Mutating a minibinder against an iron-containing alcohol dehydrogenase

Target, an iron-containing alcohol dehydrogenase from Gammaproteobacteria: GYVHSMAHQLGGVYDLAHGLCNAILLAEVSHFNAKQVPERFVDIAKAMGIDTAAMTQEQAVNAALEAIDGLSAAVGTKQRLADLGVTEDKLAFMAQNALNDACSLTNPRKASLEEIVAIFKARM

Starting binder: MTNRQRLASVIRSIRNIRELYREAKASEYEYIEASENAIEWFLIARDKLEEMVARDEAEEAAQ

Predicted structure:
């Protein structure tokens, strides 16, 4: 999906570690995908031990994403792409190449070029 | 929350997500993508937390 295709670009252009790029991108790409498959993210929330019984679907999805963000901060993987040397002038180039990556074919929600750029920008 | 508590929670989350995986249809790409990304991320978090817990416990033992 887009986590992998976008991480390929960060690794290729900036020599960033693939696992670090995946960790940085996961929450924002998951937020994008959750609009298409929110029931899968409710399932992930339950797997994380979040009590969803009194929550709406949107609340449960957001709780999962907030828990992931909190864990990322605690373990030091909530880094800004700009602090790792990523520059805005290459975002459109990387976004186009990510969309052309075969890994993008499995992403549950189809993104425009502009939407992929926005995901990168959200992590700058 | 202590780093050992965080580690236990991450290990439980990995186990629970793998169980969801075991029961999912192989051709359901939306399900597979979300679950695989979560597992990969939790494994990174687990490895970091194991290092942090070892460091915390070594510091406590040295007091």
């Amino acid at each position: 999906g887009y986590v992998h295709s976008m991480a390929h670009q960060l690794g290729g252009v900036y020599d960033l570690a693939h696992g670090l790029c995946n960790a940085i991108l996961l929450a924002e790409v998951s937020h994008f995908n959750a609009k298409q498959v929110p029931e899968r993210f409710v399932d992930i929330a339950k797997a994380m031990g979040i009590d969803t019984a009194a929550m709406t679907q949107e609340q449960a999805v957001n709780a999962a994403l907030e828990a992931i963000d909190g864990l990322s901060a605690a373990v030091g993987t909530k880094q800004r792409l700009a602090d790792l040397g990523v520059t805005e002038d290459k975002l459109a180039f990387m976004a186009q190449n990510a969309l052309n990556d075969a890994c993008s074919l499995t992403n549950p929600r189809k993104a425009s070029l502009e939407e992929i750029v926005a995901i990168f920008k959200a992590r700058m | 929350m202590t780093n050992r508590q965080r580690l236990a929670s991450v290990i439980r989350s990995i186990r629970n997500i793998r169980e969801l995986y075991r029961e999912a249809k192989a051709s359901e790409y939306e399900y597979i993508e979300a679950s695989e990304n979560a597992i990969e991320w939790f494994l990174i978090a687990r490895d970091k937390l194991e290092e942090m817990v070892a460091r915390d416990e070594a510091e406590e033992a040295a007091q």

All structures, and all verdicts on whether a mutation helped, hurt or preserved binding, were computed rather than measured.

1. S13T ranked higher than the starting design. On the binder's first helix, Ser13 had touched the target's Met48, whereas threonine reached Ala47 as well, plausibly through its extra methyl group. The pose also shifted, making and breaking contacts elsewhere, so the benefit may not have been purely local. This mutant became the template, the best design so far and the basis for further mutations.

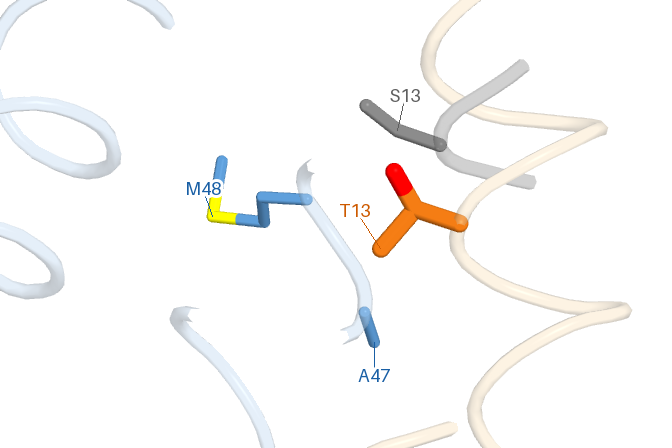
S13T beside the target's Ala47 and Met48, with the old side chain in gray, the new one in orange and target residues in blue. Only one of the repeated predictions is pictured each time, with dashes for its possible hydrogen bonds; the text goes by what most predictions agree on, which may be fewer bonds.

2. I17V+E30L+L49R was expected to be a much weaker binder. In the template, Ile17 had rested on the target's Ala47, Glu30 had grazed its Arg40, and Leu49 had lain against its Val75. The mutant could not be placed reliably on the target, and no single mutation could be blamed. The template was retained.

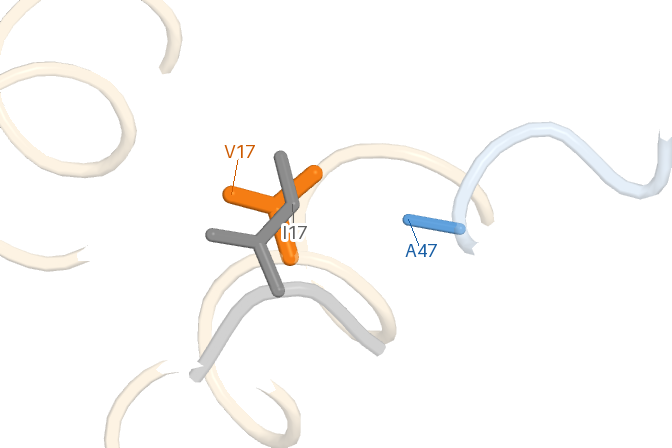
I17V overlaid on the template's pose, near the target's Ala47.

3. W41Y was predicted to boost binding. Trp41, on the binder's second helix, had nestled against the target's Leu26, Ile68 and Leu71. Tyrosine kept these contacts and added hydrogen bonds to Ser72 and to the backbone of Ile68 and Ser72. The site therefore seemed to suit an aromatic ring with a polar tip. The binder's Glu33 also gained hydrogen bonds to the target's Thr106 and Gly1 backbone. W41Y was carried forward.

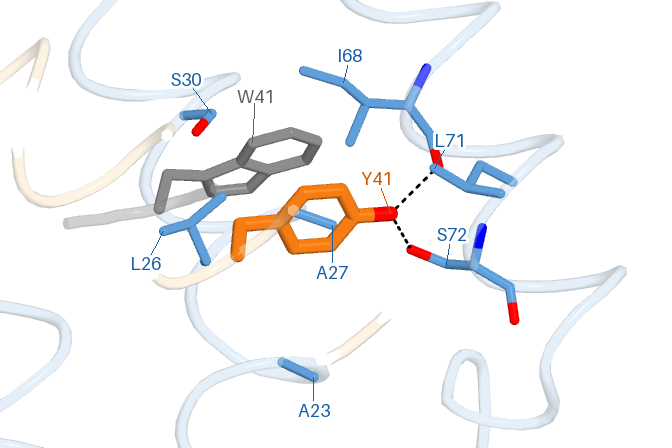
W41Y among target residues including Leu26, Ile68, Leu71 and Ser72.

4. A34G+E40K+F42R came out far behind in the prediction, with no dependable pose, and was dropped. The binder's Ala34 had touched the target's Arg40, Glu40 had hydrogen-bonded to its His4 and Asn22, and Phe42 had covered its Met48 and Leu71. Glycine can destabilize a helix, lysine reversed a charge, and arginine brought charge to a hydrophobic patch. Any of these could have contributed.

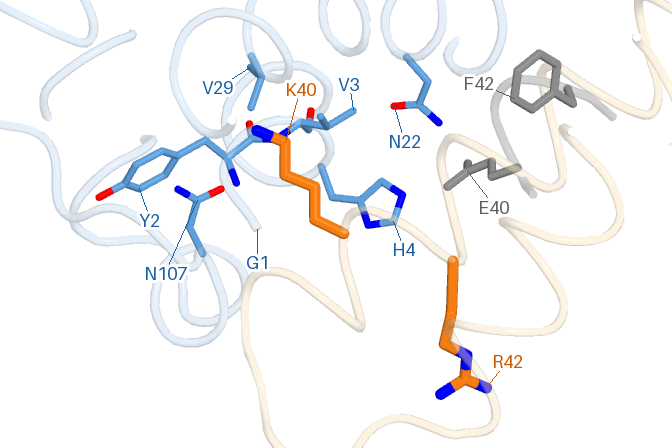
F42R and E40K overlaid on the template's pose, with target residues including His4 and Asn22.

5. V10A ranked about level with the template, which stayed in place. Val10, on the first helix, had touched the target's Leu71, while alanine made no lasting contact. That piece of hydrophobic packing was apparently dispensable.

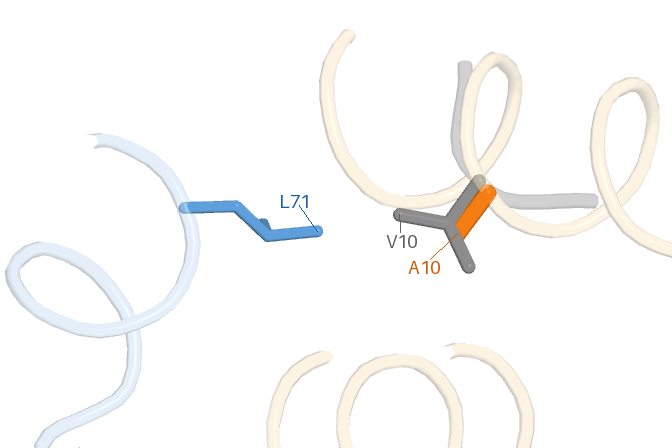
V10A near the target's Leu71.

6. Y29F left predicted binding essentially unchanged and was not adopted. Both rings leaned on Thr106 of the target, suggesting that the tyrosine hydroxyl added little at this position on the second helix.

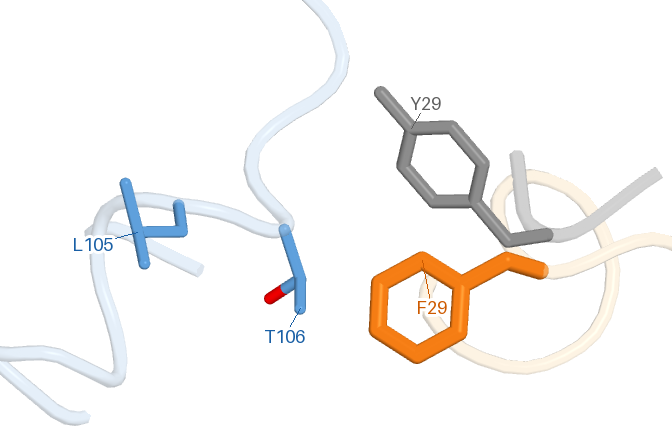
Y29F beside the target's Leu105 and Thr106.

7. F42Q was predicted to diminish binding sharply. Where the binder's Phe42 had packed against the target's Met48 and Leu71, glutamine only brushed them. Other contacts vanished too, including the hydrogen bond from the binder's Glu33 to the target's Thr106. A polar amide was probably a poor substitute for a broad ring on this greasy surface. Phe42 stayed.

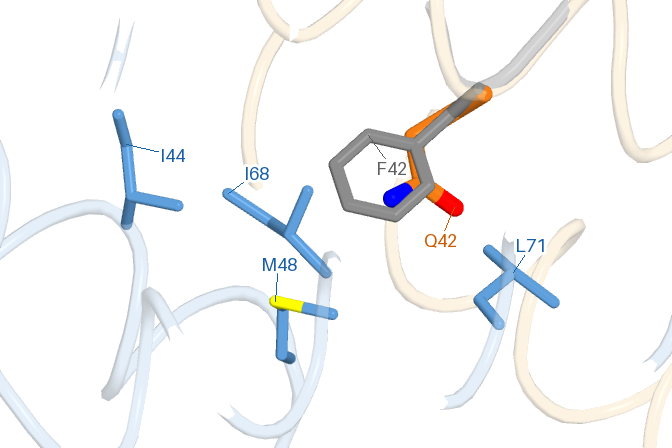
F42Q facing the target's Ile44, Met48, Ile68 and Leu71.

8. I17L+E19R+Y31K came out ahead in the prediction and became the template. On the first helix, Leu17 kept isoleucine's contact with the target's Ala47 and extended to its Ile44. Position 19 had no persistent target contact as either residue. On the second helix, Tyr31 had only skimmed the target's Asp43, whereas Lys31 lay against its Arg40. Fuller packing or a more positive charge near the target's Glu39 and Asp43 might have helped, but the mutations were not separated.

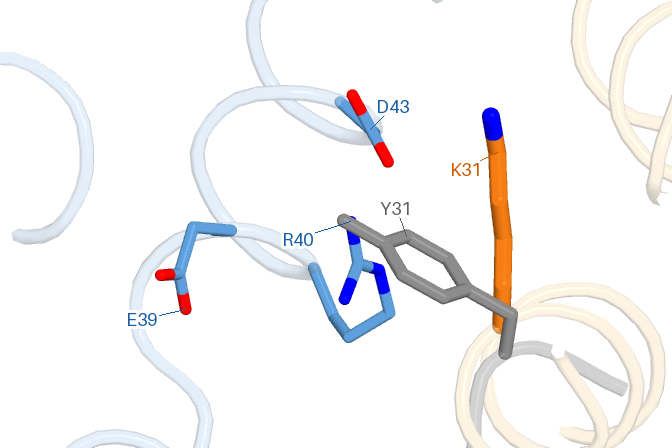
Y31K near the target's Glu39, Arg40 and Asp43.

9. L49R ranked far lower and was discarded. Like leucine, arginine at this second-helix position touched the target's Val75, but the binder's Arg6 lost its contact with the target's Ala74. A charged group probably fitted this nonpolar patch badly. The mutation was thus damaging in the prediction even alone, and may have accounted for much of the loss in mutant 2.

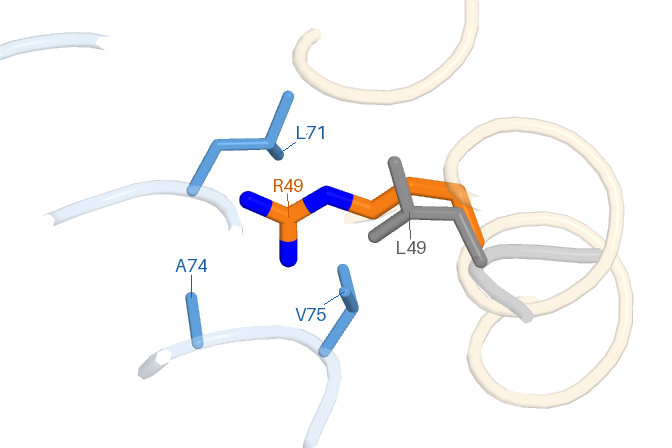
L49R beside the target's Leu71, Ala74 and Val75.

10. V10I was expected to be a weaker binder, so the template kept valine. Both side chains touched the target's Leu71, and the contacts offered no explanation. Since alanine had been tolerated, the position may have had little room for added bulk.

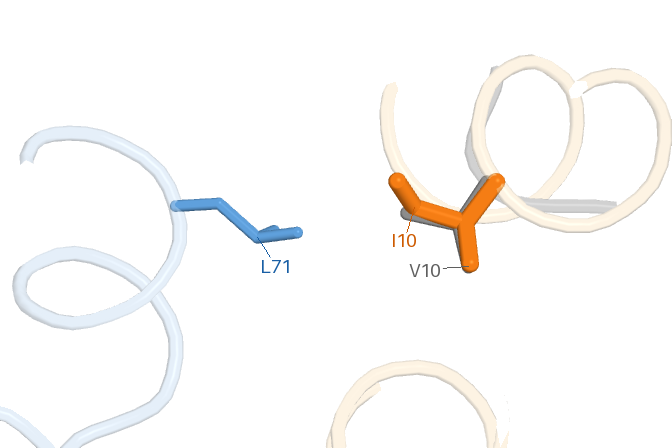
V10I next to the target's Leu71.

11. E40F+Y41F+A45K came out behind in the prediction and was set aside. The binder's Phe40 touched the target's Asn22 but could not reproduce glutamate's hydrogen bonds to it and His4. Phe41 kept the target's Leu26 and Ile68, but lost Ala23, Leu71 and tyrosine's hydrogen bonds. Lys45 retained alanine's contact with the target's Leu71, reached Ser72 and Val75, and hydrogen-bonded to Thr77. The losses may have outweighed these additions, although the individual effects were unknown.

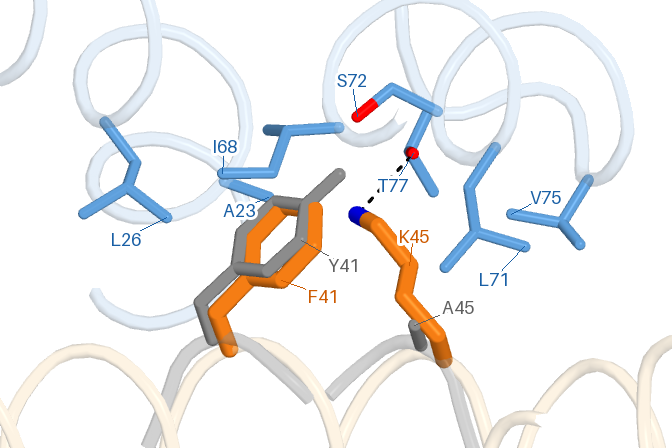
Y41F and A45K with target residues including Leu26, Ile68, Ser72, Val75 and Thr77.

12. V10A+S35T was expected to be a stronger binder. Ala10 again gave up the target's Leu71. On the second helix, Ser35 had made no stable contact, but Thr35 hydrogen-bonded to the target's Arg40. That arginine also gained packing from the binder's Leu20 and a backbone hydrogen bond with Lys31, while losing Ala34. Because V10A had been neutral in an earlier template, S35T was the likelier contributor, though it was never tested alone. Both were carried forward.

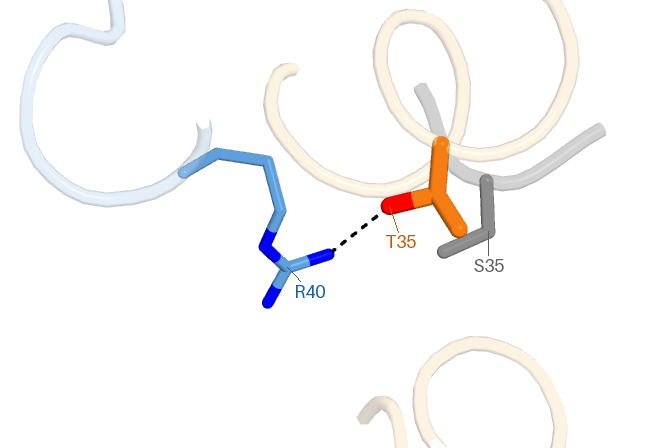
S35T beside the target's Arg40.

13. R15E+S27A+N37D ranked lower and was not kept. Neither position 15, on the first helix, nor position 27, in the binder's loop, held a target contact before or after. Asp37 touched the target's Leu26, as asparagine had. The differences lay elsewhere: the binder's Leu20 and Lys31 lost their new links to the target's Arg40, Glu30 left the target's Pro108, and Ala34 settled against the target's Arg40 and Phe41. This suggested an indirect effect.

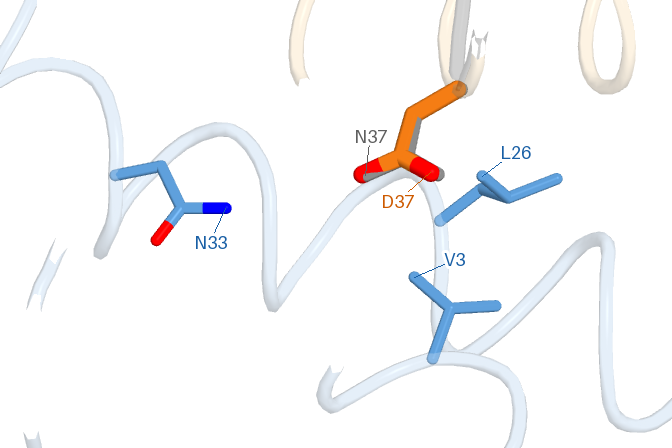
N37D near the target's Val3, Leu26 and Asn33.

14. T35V+A38P was predicted to diminish binding, and the template stood. Valine, shaped like threonine but lacking its hydroxyl, scarcely reached the target's Arg40, and the backbone hydrogen bond of the binder's Lys31 disappeared too. Pro38 touched the target's Ile44 just as alanine had, but proline tends to distort a helix. Either mutation could have been responsible.

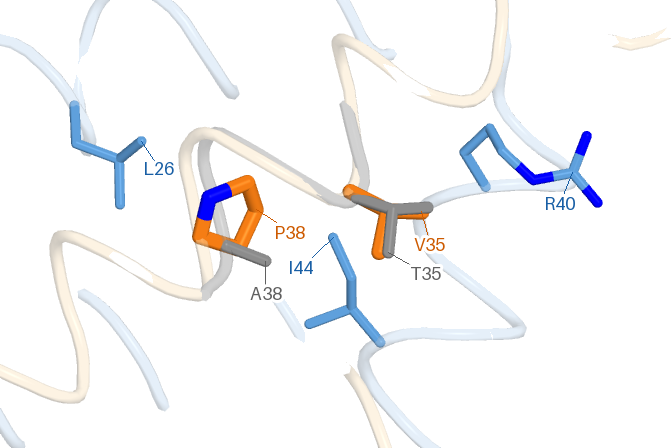
A38P and T35V with the target's Leu26, Arg40 and Ile44.

15. E30A came out even in the prediction and was not adopted. Alanine, early in the second helix, preserved glutamate's contact with the target's Pro108, so the longer acidic side chain appeared unnecessary.

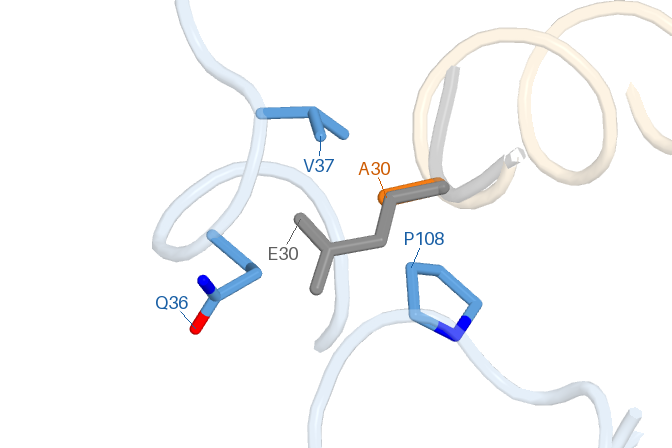
E30A near the target's Gln36, Val37 and Pro108.

16. N37D alone made no appreciable difference to predicted binding, and the template kept Asn37. Amide and carboxylate both sat against the target's Leu26. This mutation was therefore an unlikely cause of the decline in mutant 13.

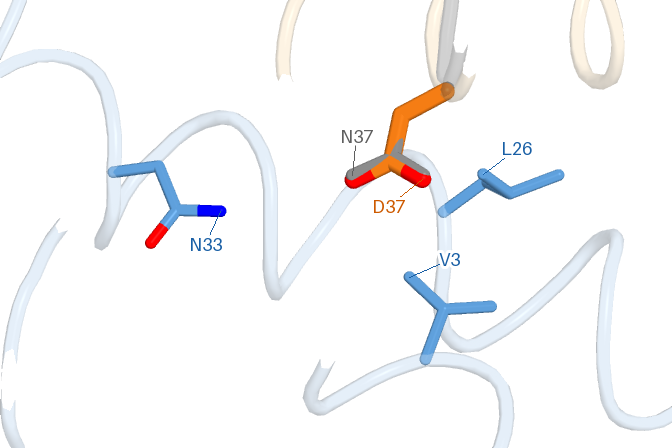
N37D alone, with the target's Val3, Leu26 and Asn33.

17. S27A ranked lower and was left out. Neither side chain made lasting contact with the target, yet this single mutation reproduced the rearrangement of mutant 13, including the lost links from the binder's Leu20 and Lys31 to the target's Arg40. Serine may have shaped the loop or capped the start of the second helix, positioning its neighbours for binding.

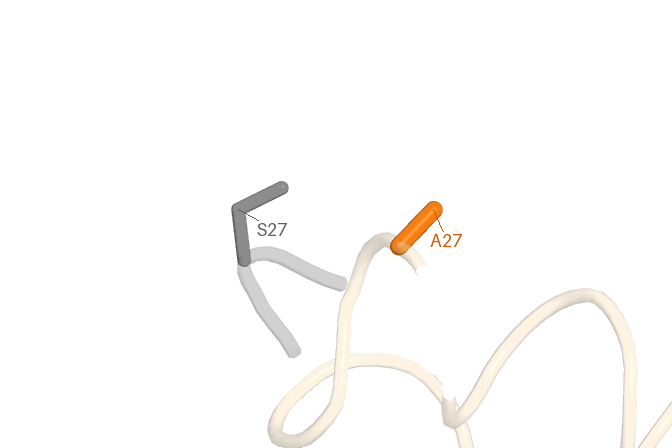
S27A, with the old binder overlaid on the new pose and no target residue close enough to draw.

The best design overall was mutant 12, carrying V10A+S13T+I17L+E19R+Y31K+S35T+W41Y. It ranked far higher than the starting binder, and its interface was predicted with confidence.

Final binder: MTNRQRLASAIRTIRNLRRLYREAKASEYEKIEATENAIEYFLIARDKLEEMVARDEAEEAAQ

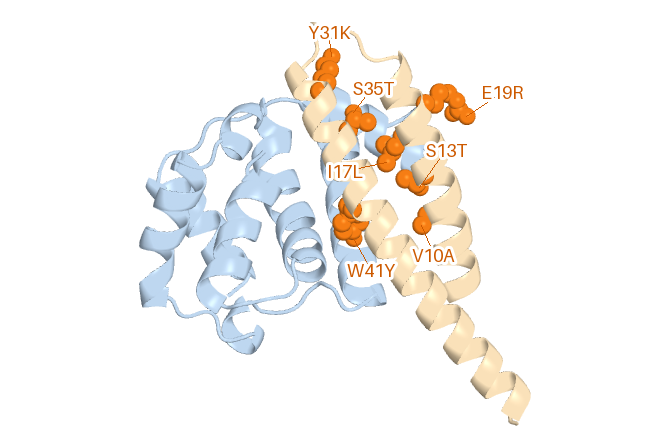
The final complex, with the target in pale blue, the binder in pale orange and side chains that differ from the start as orange spheres.

The predictions favored hydrophobic side chains over the target's nonpolar patches: the binder's Phe42 on Met48 and Leu71, and Leu49 on Val75. On the first helix, the preferred designs placed Thr13 and Leu17 around the target's Ala47. At binder position 41, they favored tyrosine, whose ring packed against the target's Leu26 and Ile68 while it hydrogen-bonded around Ser72.

The favored polar contacts joined the binder's Thr35 and Lys31 backbone to the target's Arg40, Glu40 to its His4 and Asn22, and Glu33 to its Gly1 and Thr106, although none of these was tested in isolation. Binder positions 29, 30 and 37 tolerated phenylalanine, alanine and aspartate, respectively, and position 10 did best with alanine or valine.

The predictions argued most strongly against a polar side chain at binder position 42 and arginine at 49. They also disfavored isoleucine at 10, valine at 35 combined with proline at 38, and alanine in place of the loop's Ser27, which mattered despite having no steady contact with the target.